# Side-chain replacements in a minibinder against a HIT domain-containing protein

The starting design is a 92-residue minibinder that meets its target, a HIT domain-containing protein from Gammaproteobacteria, through a long loop and two helices. The structures and outcomes described here all come from computation, not measurement.

Target sequence: MSFQVHPQLVADSIQLGQFELCELLLINDSQYPWFVLVPRRPDIEEIYQLSDTDQKLLWSESASLSSSLVDIFNGDKLNIAAIGNLVPQLHVHHVVRFKHDPCWPAPIWGKLPMVKYEVEQIEALKRKIVQKLPKLTPSA

Starting design: DLRVSVGGRPLTARIRPVRDGGEPRLGLEFRDPAGEVVLALHLALYEPHPAAIRDVGPQPLDKLSQEERRSVFAVINSPEVRAARRRARAAQ

Predicted structure:
């Protein structure tokens, strides 16, 4: 089967581009800088199902993304999780957290309804991300 | 002005354009019934994330309880504040 980002992730996000292995998504919730990596391999639900090479590549891309997110957003912490109870396709969340964000110190999952970005905000954020992430091949 | 409840306290939020270090922002000021400022925030016009909020009031936003912060963010994300932010952007 060919690889496809799960329809629910597509509905909840803006596709920003691709690294060597992963698709990079921005979750459409303006309350947090919230990014998701989806390894572009079919039929993968858990990290252990990836080849050894792909597991290393996933971690490398996650670490590189994480470092860039700290630089871009200057947050207090980064929260990283793979939570596949509703969307079983493997996807790895990266959320920049601030001590003054609406959910601190709780995890954000299941707490508040999403507040979508406005169009101008998306456009500005996309430009910043593309500029700050040179290894990302931007979406068309 | 918006009437809001923050942690069970009745507050009034006032919205107006401000300048902060020469940068245009949207000011959001919360007052108690006696007229005393409780919180004052300067919001960036384009950036929505918490990093884009400058806390300029007597009480720091990060020292509020989680419930109180959620109430403040409900105001920040309200249709009224979002519309004011859009108007302030258009005026640039």
């Amino acid at each position: 089967m060919s690889f496809q980002v799960h329809p629910q992730l597509v509905a909840d996000s803006i596709q920003l581009g691709q690294f060597e292995l992963c698709e990079l998504l921005l979750i459409n919730d303006s309350q947090y800088p919230w990014f998701v990596l989806v390894p572009r391999r079919p039929d993968i639900e858990e990290i252990y199902q990836l080849s050894d090479t792909d597991q290393k590549l996933l971690w490398s891309e996650s670490a590189s993304l994480s470092s860039s997110l700290v630089d871009i957003f200057n947050g207090d912490k980064l929260n990283i999780a793979a939570i596949g109870n509703l969307v079983p396709q493997l996807h790895v969340h990266h959320v920049v957290r601030f001590k003054h964000d609406p959910c601190w110190p709780a995890p954000i999952w299941g707490k508040l309804p999403m507040v979508k970005y406005e169009v101008e905000q998306i456009e500005a954020l996309k430009r910043k991300i593309v500029q700050k992430l040179p290894k990302l091949t931007p979406s068309a | 002005d918006l009437r809001v409840s923050v942690g069970g306290r009745p507050l009034t939020a006032r919205i107006r354009p401000v300048r902060d270090g020469g940068e245009p922002r949207l000011g959001l000021e919360f007052r108690d019934p006696a007229g005393e400022v409780v919180l004052a925030l300067h919001l960036a016009l384009y950036e929505p994330h918490p990093a884009a909020i400058r806390d300029v009031g007597p009480q720091p936003l990060d020292k509020l309880s989680q419930e109180e912060r959620r109430s403040v963010f409900a105001v920040i994300n309200s249709p009224e504040v979002r519309a004011a932010r859009r108007r302030a952007r258009a005026a640039q």

The binder's loop lies across target S30, F98, H100 and Y117. Its first helix faces the target loop spanning H100 to W104, and its second presents R82, R86 and R89 to target E118. Each trial modifies the template, meaning the best design so far, and is compared with it. Replacements always refer to binder residues.

## Trial 1: D62E

D62E leaves the design level with the template by the score. The longer acid rests against target K99 and H100 just as aspartate does, and the template is retained.

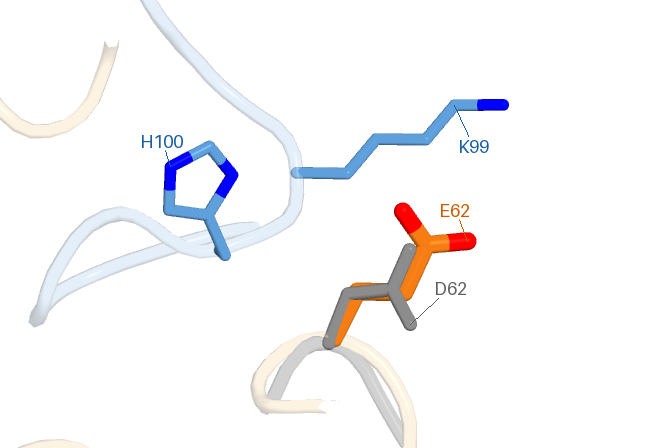
D62E beside target K99 and H100, with the old side chain gray, the new one orange and target residues blue. In every panel, a dashed line is a polar contact in that particular model; the text goes by what most predictions agree on, which may be fewer bonds.

## Trial 2: F73L

With F73L, the design underperforms badly in silico. The binder's phenylalanine, in the first helix, covers target D101 and P102, whereas leucine reaches only P102. A broad, flat ring probably fits this surface better than a branched chain.

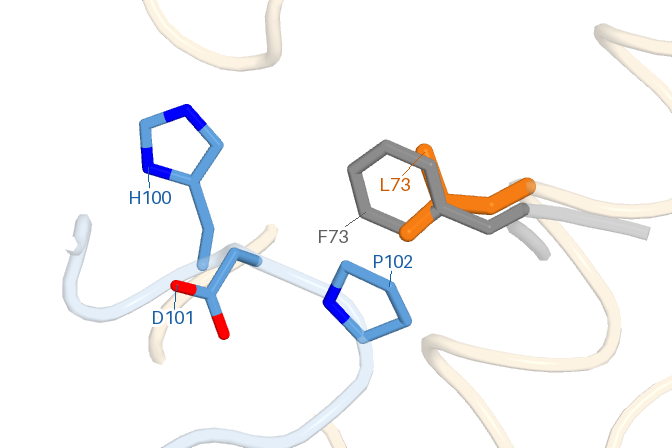
F73L with target H100, D101 and P102.

## Trial 3: R69M and N77W

R69M with N77W is far inferior by the score. In the first helix, methionine still touches target H100 but cannot make arginine's hydrogen bonds to the backbone of target D101 and W104. Tryptophan adds target S30 and Q31 to the asparagine's contact with V115, while binder P50 loses its backbone hydrogen bond to target H100. Either replacement could be responsible.

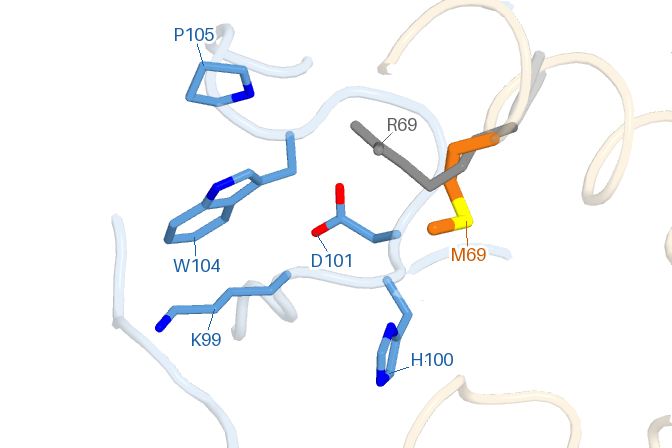
R69M among target K99, H100, D101, W104 and P105.

## Trial 4: N77E

N77E underperforms the template by a wide margin in silico. Contact with target V115 persists, and binder H49 even gains a backbone hydrogen bond with target S30. The contacts do not explain the loss, although a charge beside a hydrophobic valine may be costly.

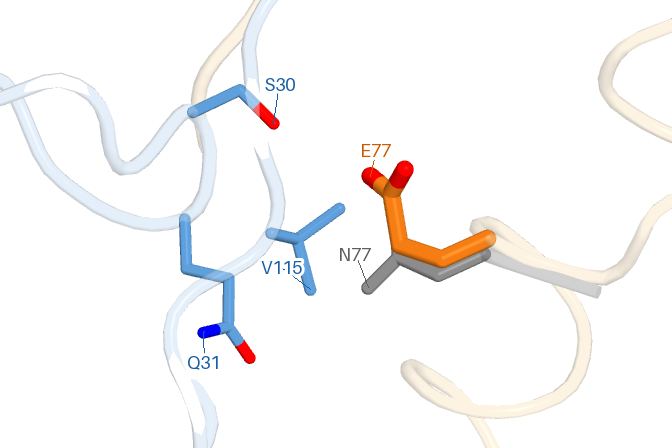
N77E near target S30, Q31 and V115.

## Trial 5: E47D and Q66A

Combining E47D and Q66A makes no appreciable difference to the score. The shorter acid in the loop loses the salt bridge to target K128, and alanine in the first helix gives up hydrogen bonds to the backbone of target C103 and W104. These interactions appear dispensable, though a new contact between binder Y46 and target E120 may compensate. Neither replacement is kept.

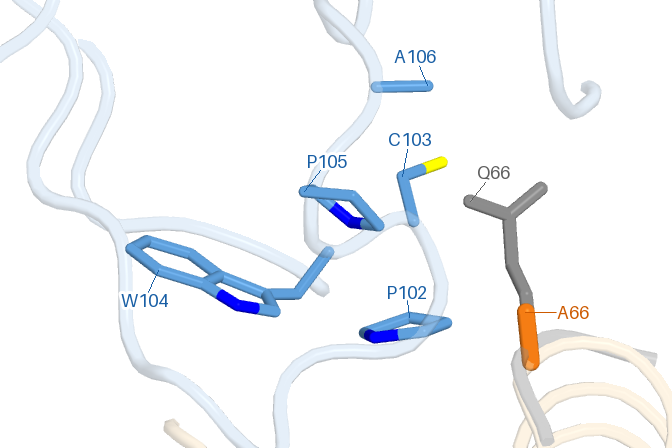
Q66A beside the target segment from P102 to A106.

## Trial 6: D62E and F73Q

The pair D62E and F73Q proves greatly inferior by the score. Glutamine touches target Q31 and P102 but, like leucine, loses D101. Since D62E alone is neutral and its contacts are unchanged, removal of the ring is the likely cause.

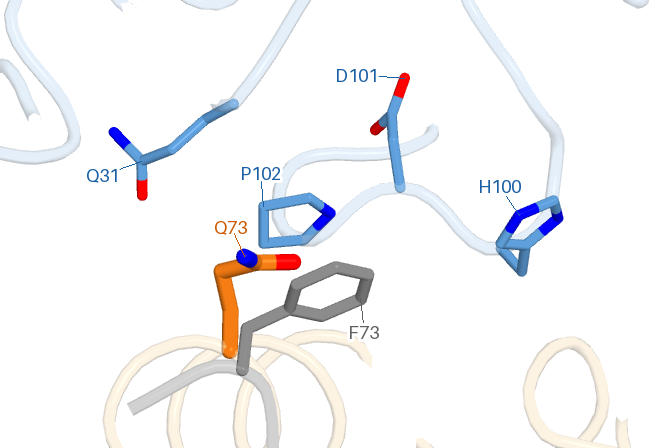
F73Q with target Q31, H100, D101 and P102.

## Trial 7: R89Y

R89Y underperforms in silico. Tyrosine lies against target E120 in place of arginine's salt bridge with E118, suggesting that a neutral ring does not make up for this charge pair on the second helix.

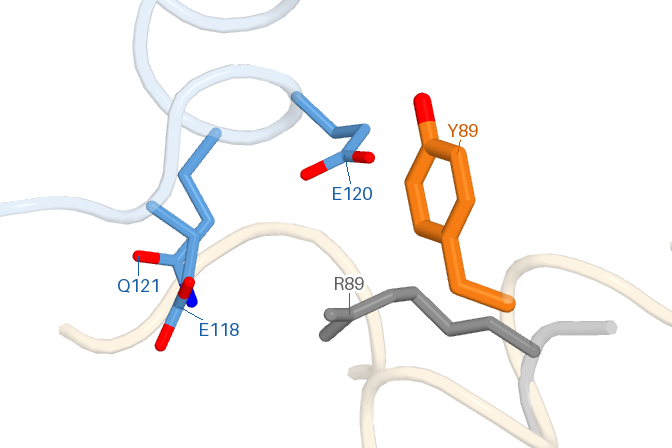
R89Y near target E118, E120 and Q121.

## Trial 8: P50F

By the score, P50F is markedly inferior. Proline sits against target F98, H100 and D101, with a backbone hydrogen bond to H100. Phenylalanine instead meets target F73 and F98, the hydrogen bond disappears, and binder A51 leaves target F98. The compact proline may hold the loop in a shape that suits this site.

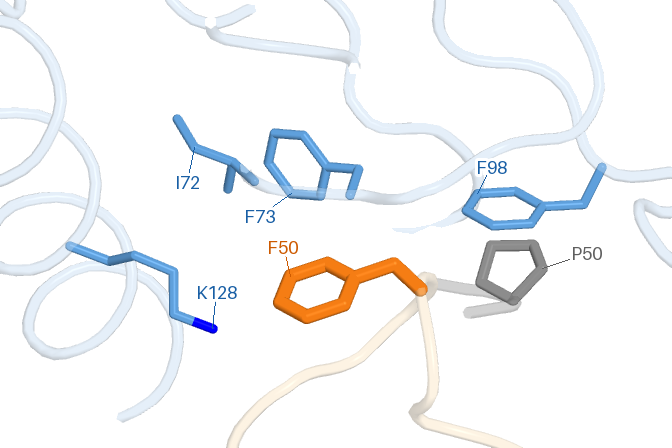
P50F with target I72, F73, F98 and K128, the old binder laid onto the new pose.

## Trial 9: D62E and R70Q

Together, D62E and R70Q outperform the template in silico. In the first helix, R70 touches target P102 and L112 but brings a positive charge close to target K111. Glutamine preserves the packing, removes that charge and forms a hydrogen bond to the P102 backbone. Because D62E alone is neutral, R70Q probably supplies the gain. Both replacements enter the template.

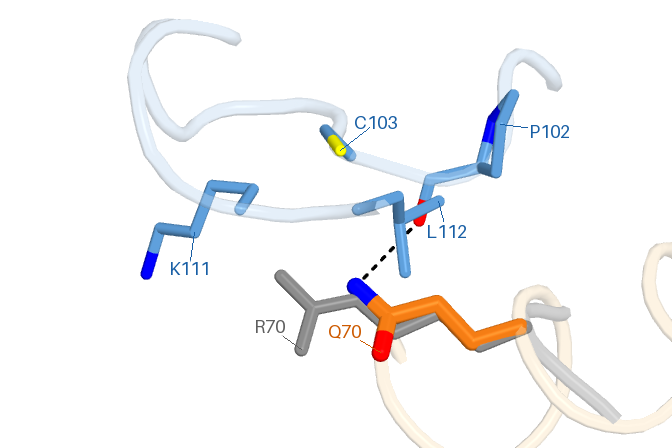
R70Q with target P102, C103, K111 and L112.

## Trial 10: E62Q and R69E

A design carrying E62Q and R69E underperforms severely in silico. The binder shifts, and Q62 has no lasting hold on target K99 or H100. E69 still touches target H100, but its carboxylate cannot donate arginine's hydrogen bonds to the D101 and W104 backbone. Binder P50 also loses its bond to target H100. The effects of the two replacements cannot be separated.

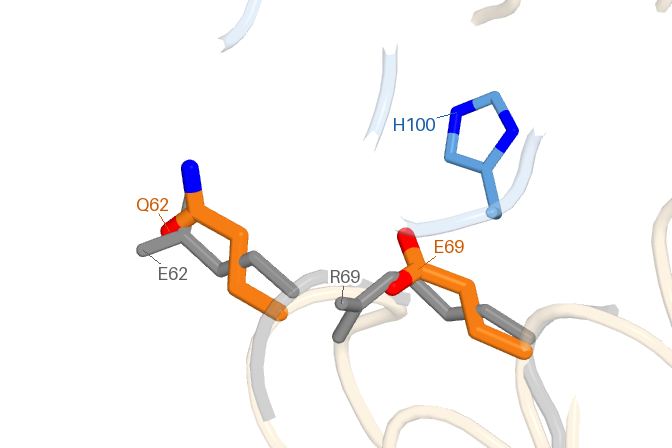
R69E and E62Q with target H100, the old binder laid onto the new pose.

## Trial 11: L61E

L61E is much inferior to the template by the score. Leucine leans on target H100, whereas glutamate finds no stable partner, and neighbouring binder E62 also leaves target K99 and H100. A nonpolar side chain here seems to keep this part of the loop seated.

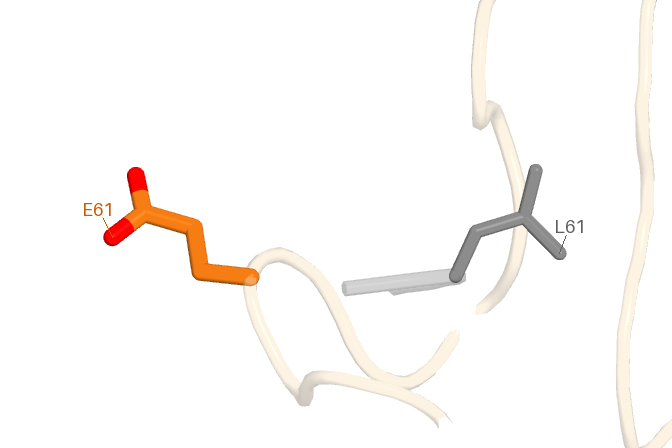
L61E, with the old binder laid onto the new pose and no target residue close enough to draw.

## Trial 12: H49P

The H49P design is superior by the score. Histidine contacts target S30, Y32, P33, F73, Y117 and L125 and forms a hydrogen bond to Y117; proline retains only S30. Nearby, however, binder Y46 settles against target E120 and A124 and makes a backbone hydrogen bond to Q121. Proline may stiffen the loop in a shape that reaches this target helix, outweighing the lost contacts. H49P joins the template.

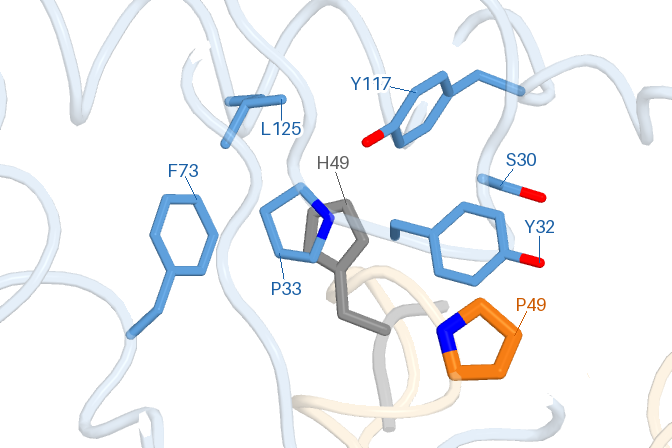
H49P among target S30, Y32, P33, F73, Y117 and L125.

## Trial 13: R69F

In silico, R69F underperforms heavily, and the binder can no longer be placed reliably. Phenylalanine cannot reproduce arginine's hydrogen bonds to the backbone of target D101 and W104. As a lone replacement, it is direct evidence that position 69 matters.

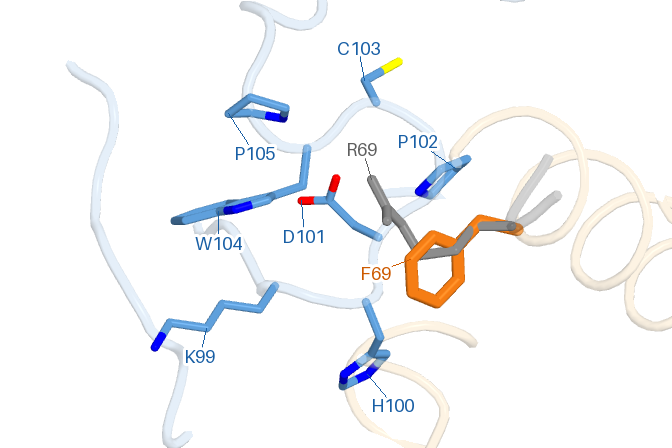
R69F beside the target segment from K99 to P105.

## Trial 14: P50D and L61A

P50D combined with L61A is far inferior by the score. Aspartate forms hydrogen bonds with target S30 and Q121, but abandons proline's place against Q31, F98 and D101 and its bond to H100. Alanine only grazes target H100, which leucine covers. Both positions are sensitive in earlier trials, so either or both may contribute.

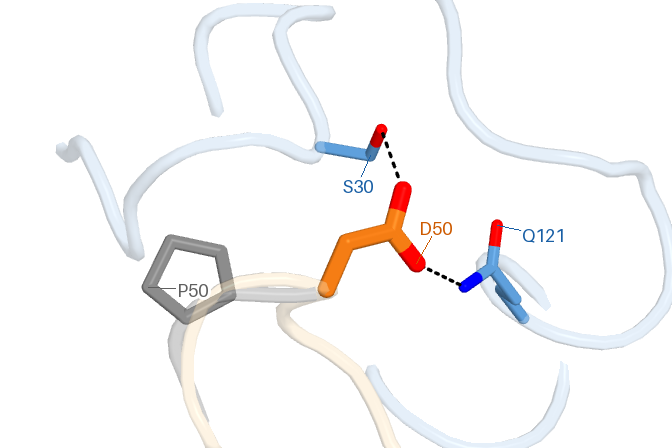
P50D with target S30 and Q121, the old binder laid onto the new pose.

## Trial 15: R89K

R89K gives a design that underperforms in silico. Lysine keeps the charge but loses the salt bridge to target E118, merely brushing E120 and Q121, and binder Y46 loses its bond to target Q121. Taken with R89Y, this suggests that arginine's reach and shape matter, and that charge alone is insufficient.

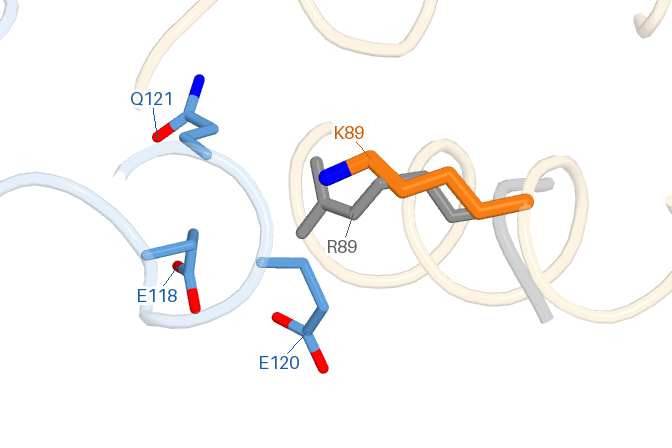
R89K near target E118, E120 and Q121.

## Trial 16: F73D

The score places F73D as greatly inferior, and no dependable binding arrangement is predicted. In this template the ring covers target H100, D101 and P102. Aspartate removes that surface and would probably put a negative charge near target D101.

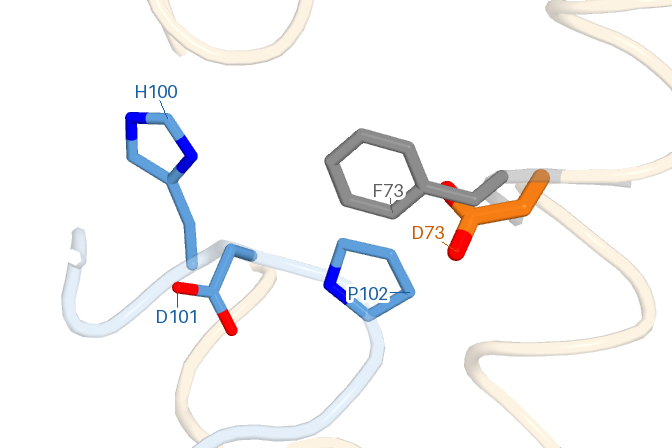
F73D with target H100, D101 and P102.

## Trial 17: R69H and R82A

With R69H and R82A, the design underperforms by a large margin in silico. Histidine touches target H100 without bonding to the D101 and W104 backbone. In the second helix, alanine forfeits the hydrogen bond to the target K116 backbone and the salt bridge to E118, although binder R85 now pairs with E118. The result agrees with the other position 69 variants, but the share due to R82A is unknown.

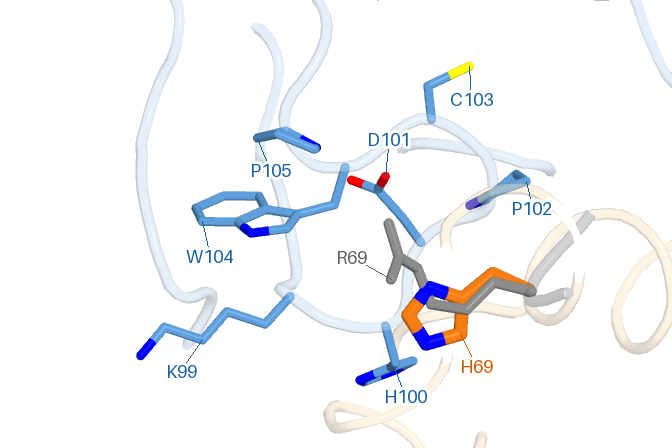
R69H among target K99, H100, D101, W104 and P105.

## What the predictions favor

The best design comes from trial 12 and carries H49P, D62E and R70Q. It is superior to the start by the score, and its interface is predicted with confidence.

Final design: DLRVSVGGRPLTARIRPVRDGGEPRLGLEFRDPAGEVVLALHLALYEPPPAAIRDVGPQPLEKLSQEERQSVFAVINSPEVRAARRRARAAQ

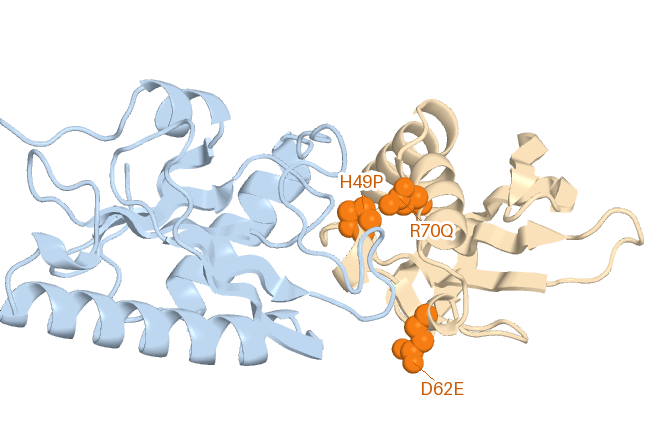
The final complex, with the target pale blue, the binder pale orange and side chains that differ from the start as orange spheres.

The predictions favor a binder that grips the target loop from F98 to W104. This calls for arginine at binder position 69 to bond with the target backbone, phenylalanine at 73 to cover D101 and P102, and leucine at 61 against H100. At 70, a neutral hydrogen-bond donor is preferred to a positive charge near target K111.

In the binder's loop, the models favor proline at both 49 and 50, with Y46 lying against the target helix at E120 to A124. The second helix pairs arginines with target E118; R89 is preferred to lysine or tyrosine, while R82 and R86 are not tested alone. Position 62 accepts either acid, and E47 and Q66 appear more tolerant than their contacts suggest.

The predictions argue against acids at binder positions 61, 73 and 77, a bulky ring at 50, and any replacement that sacrifices the backbone bonds of R69 or the aromatic surface at 73.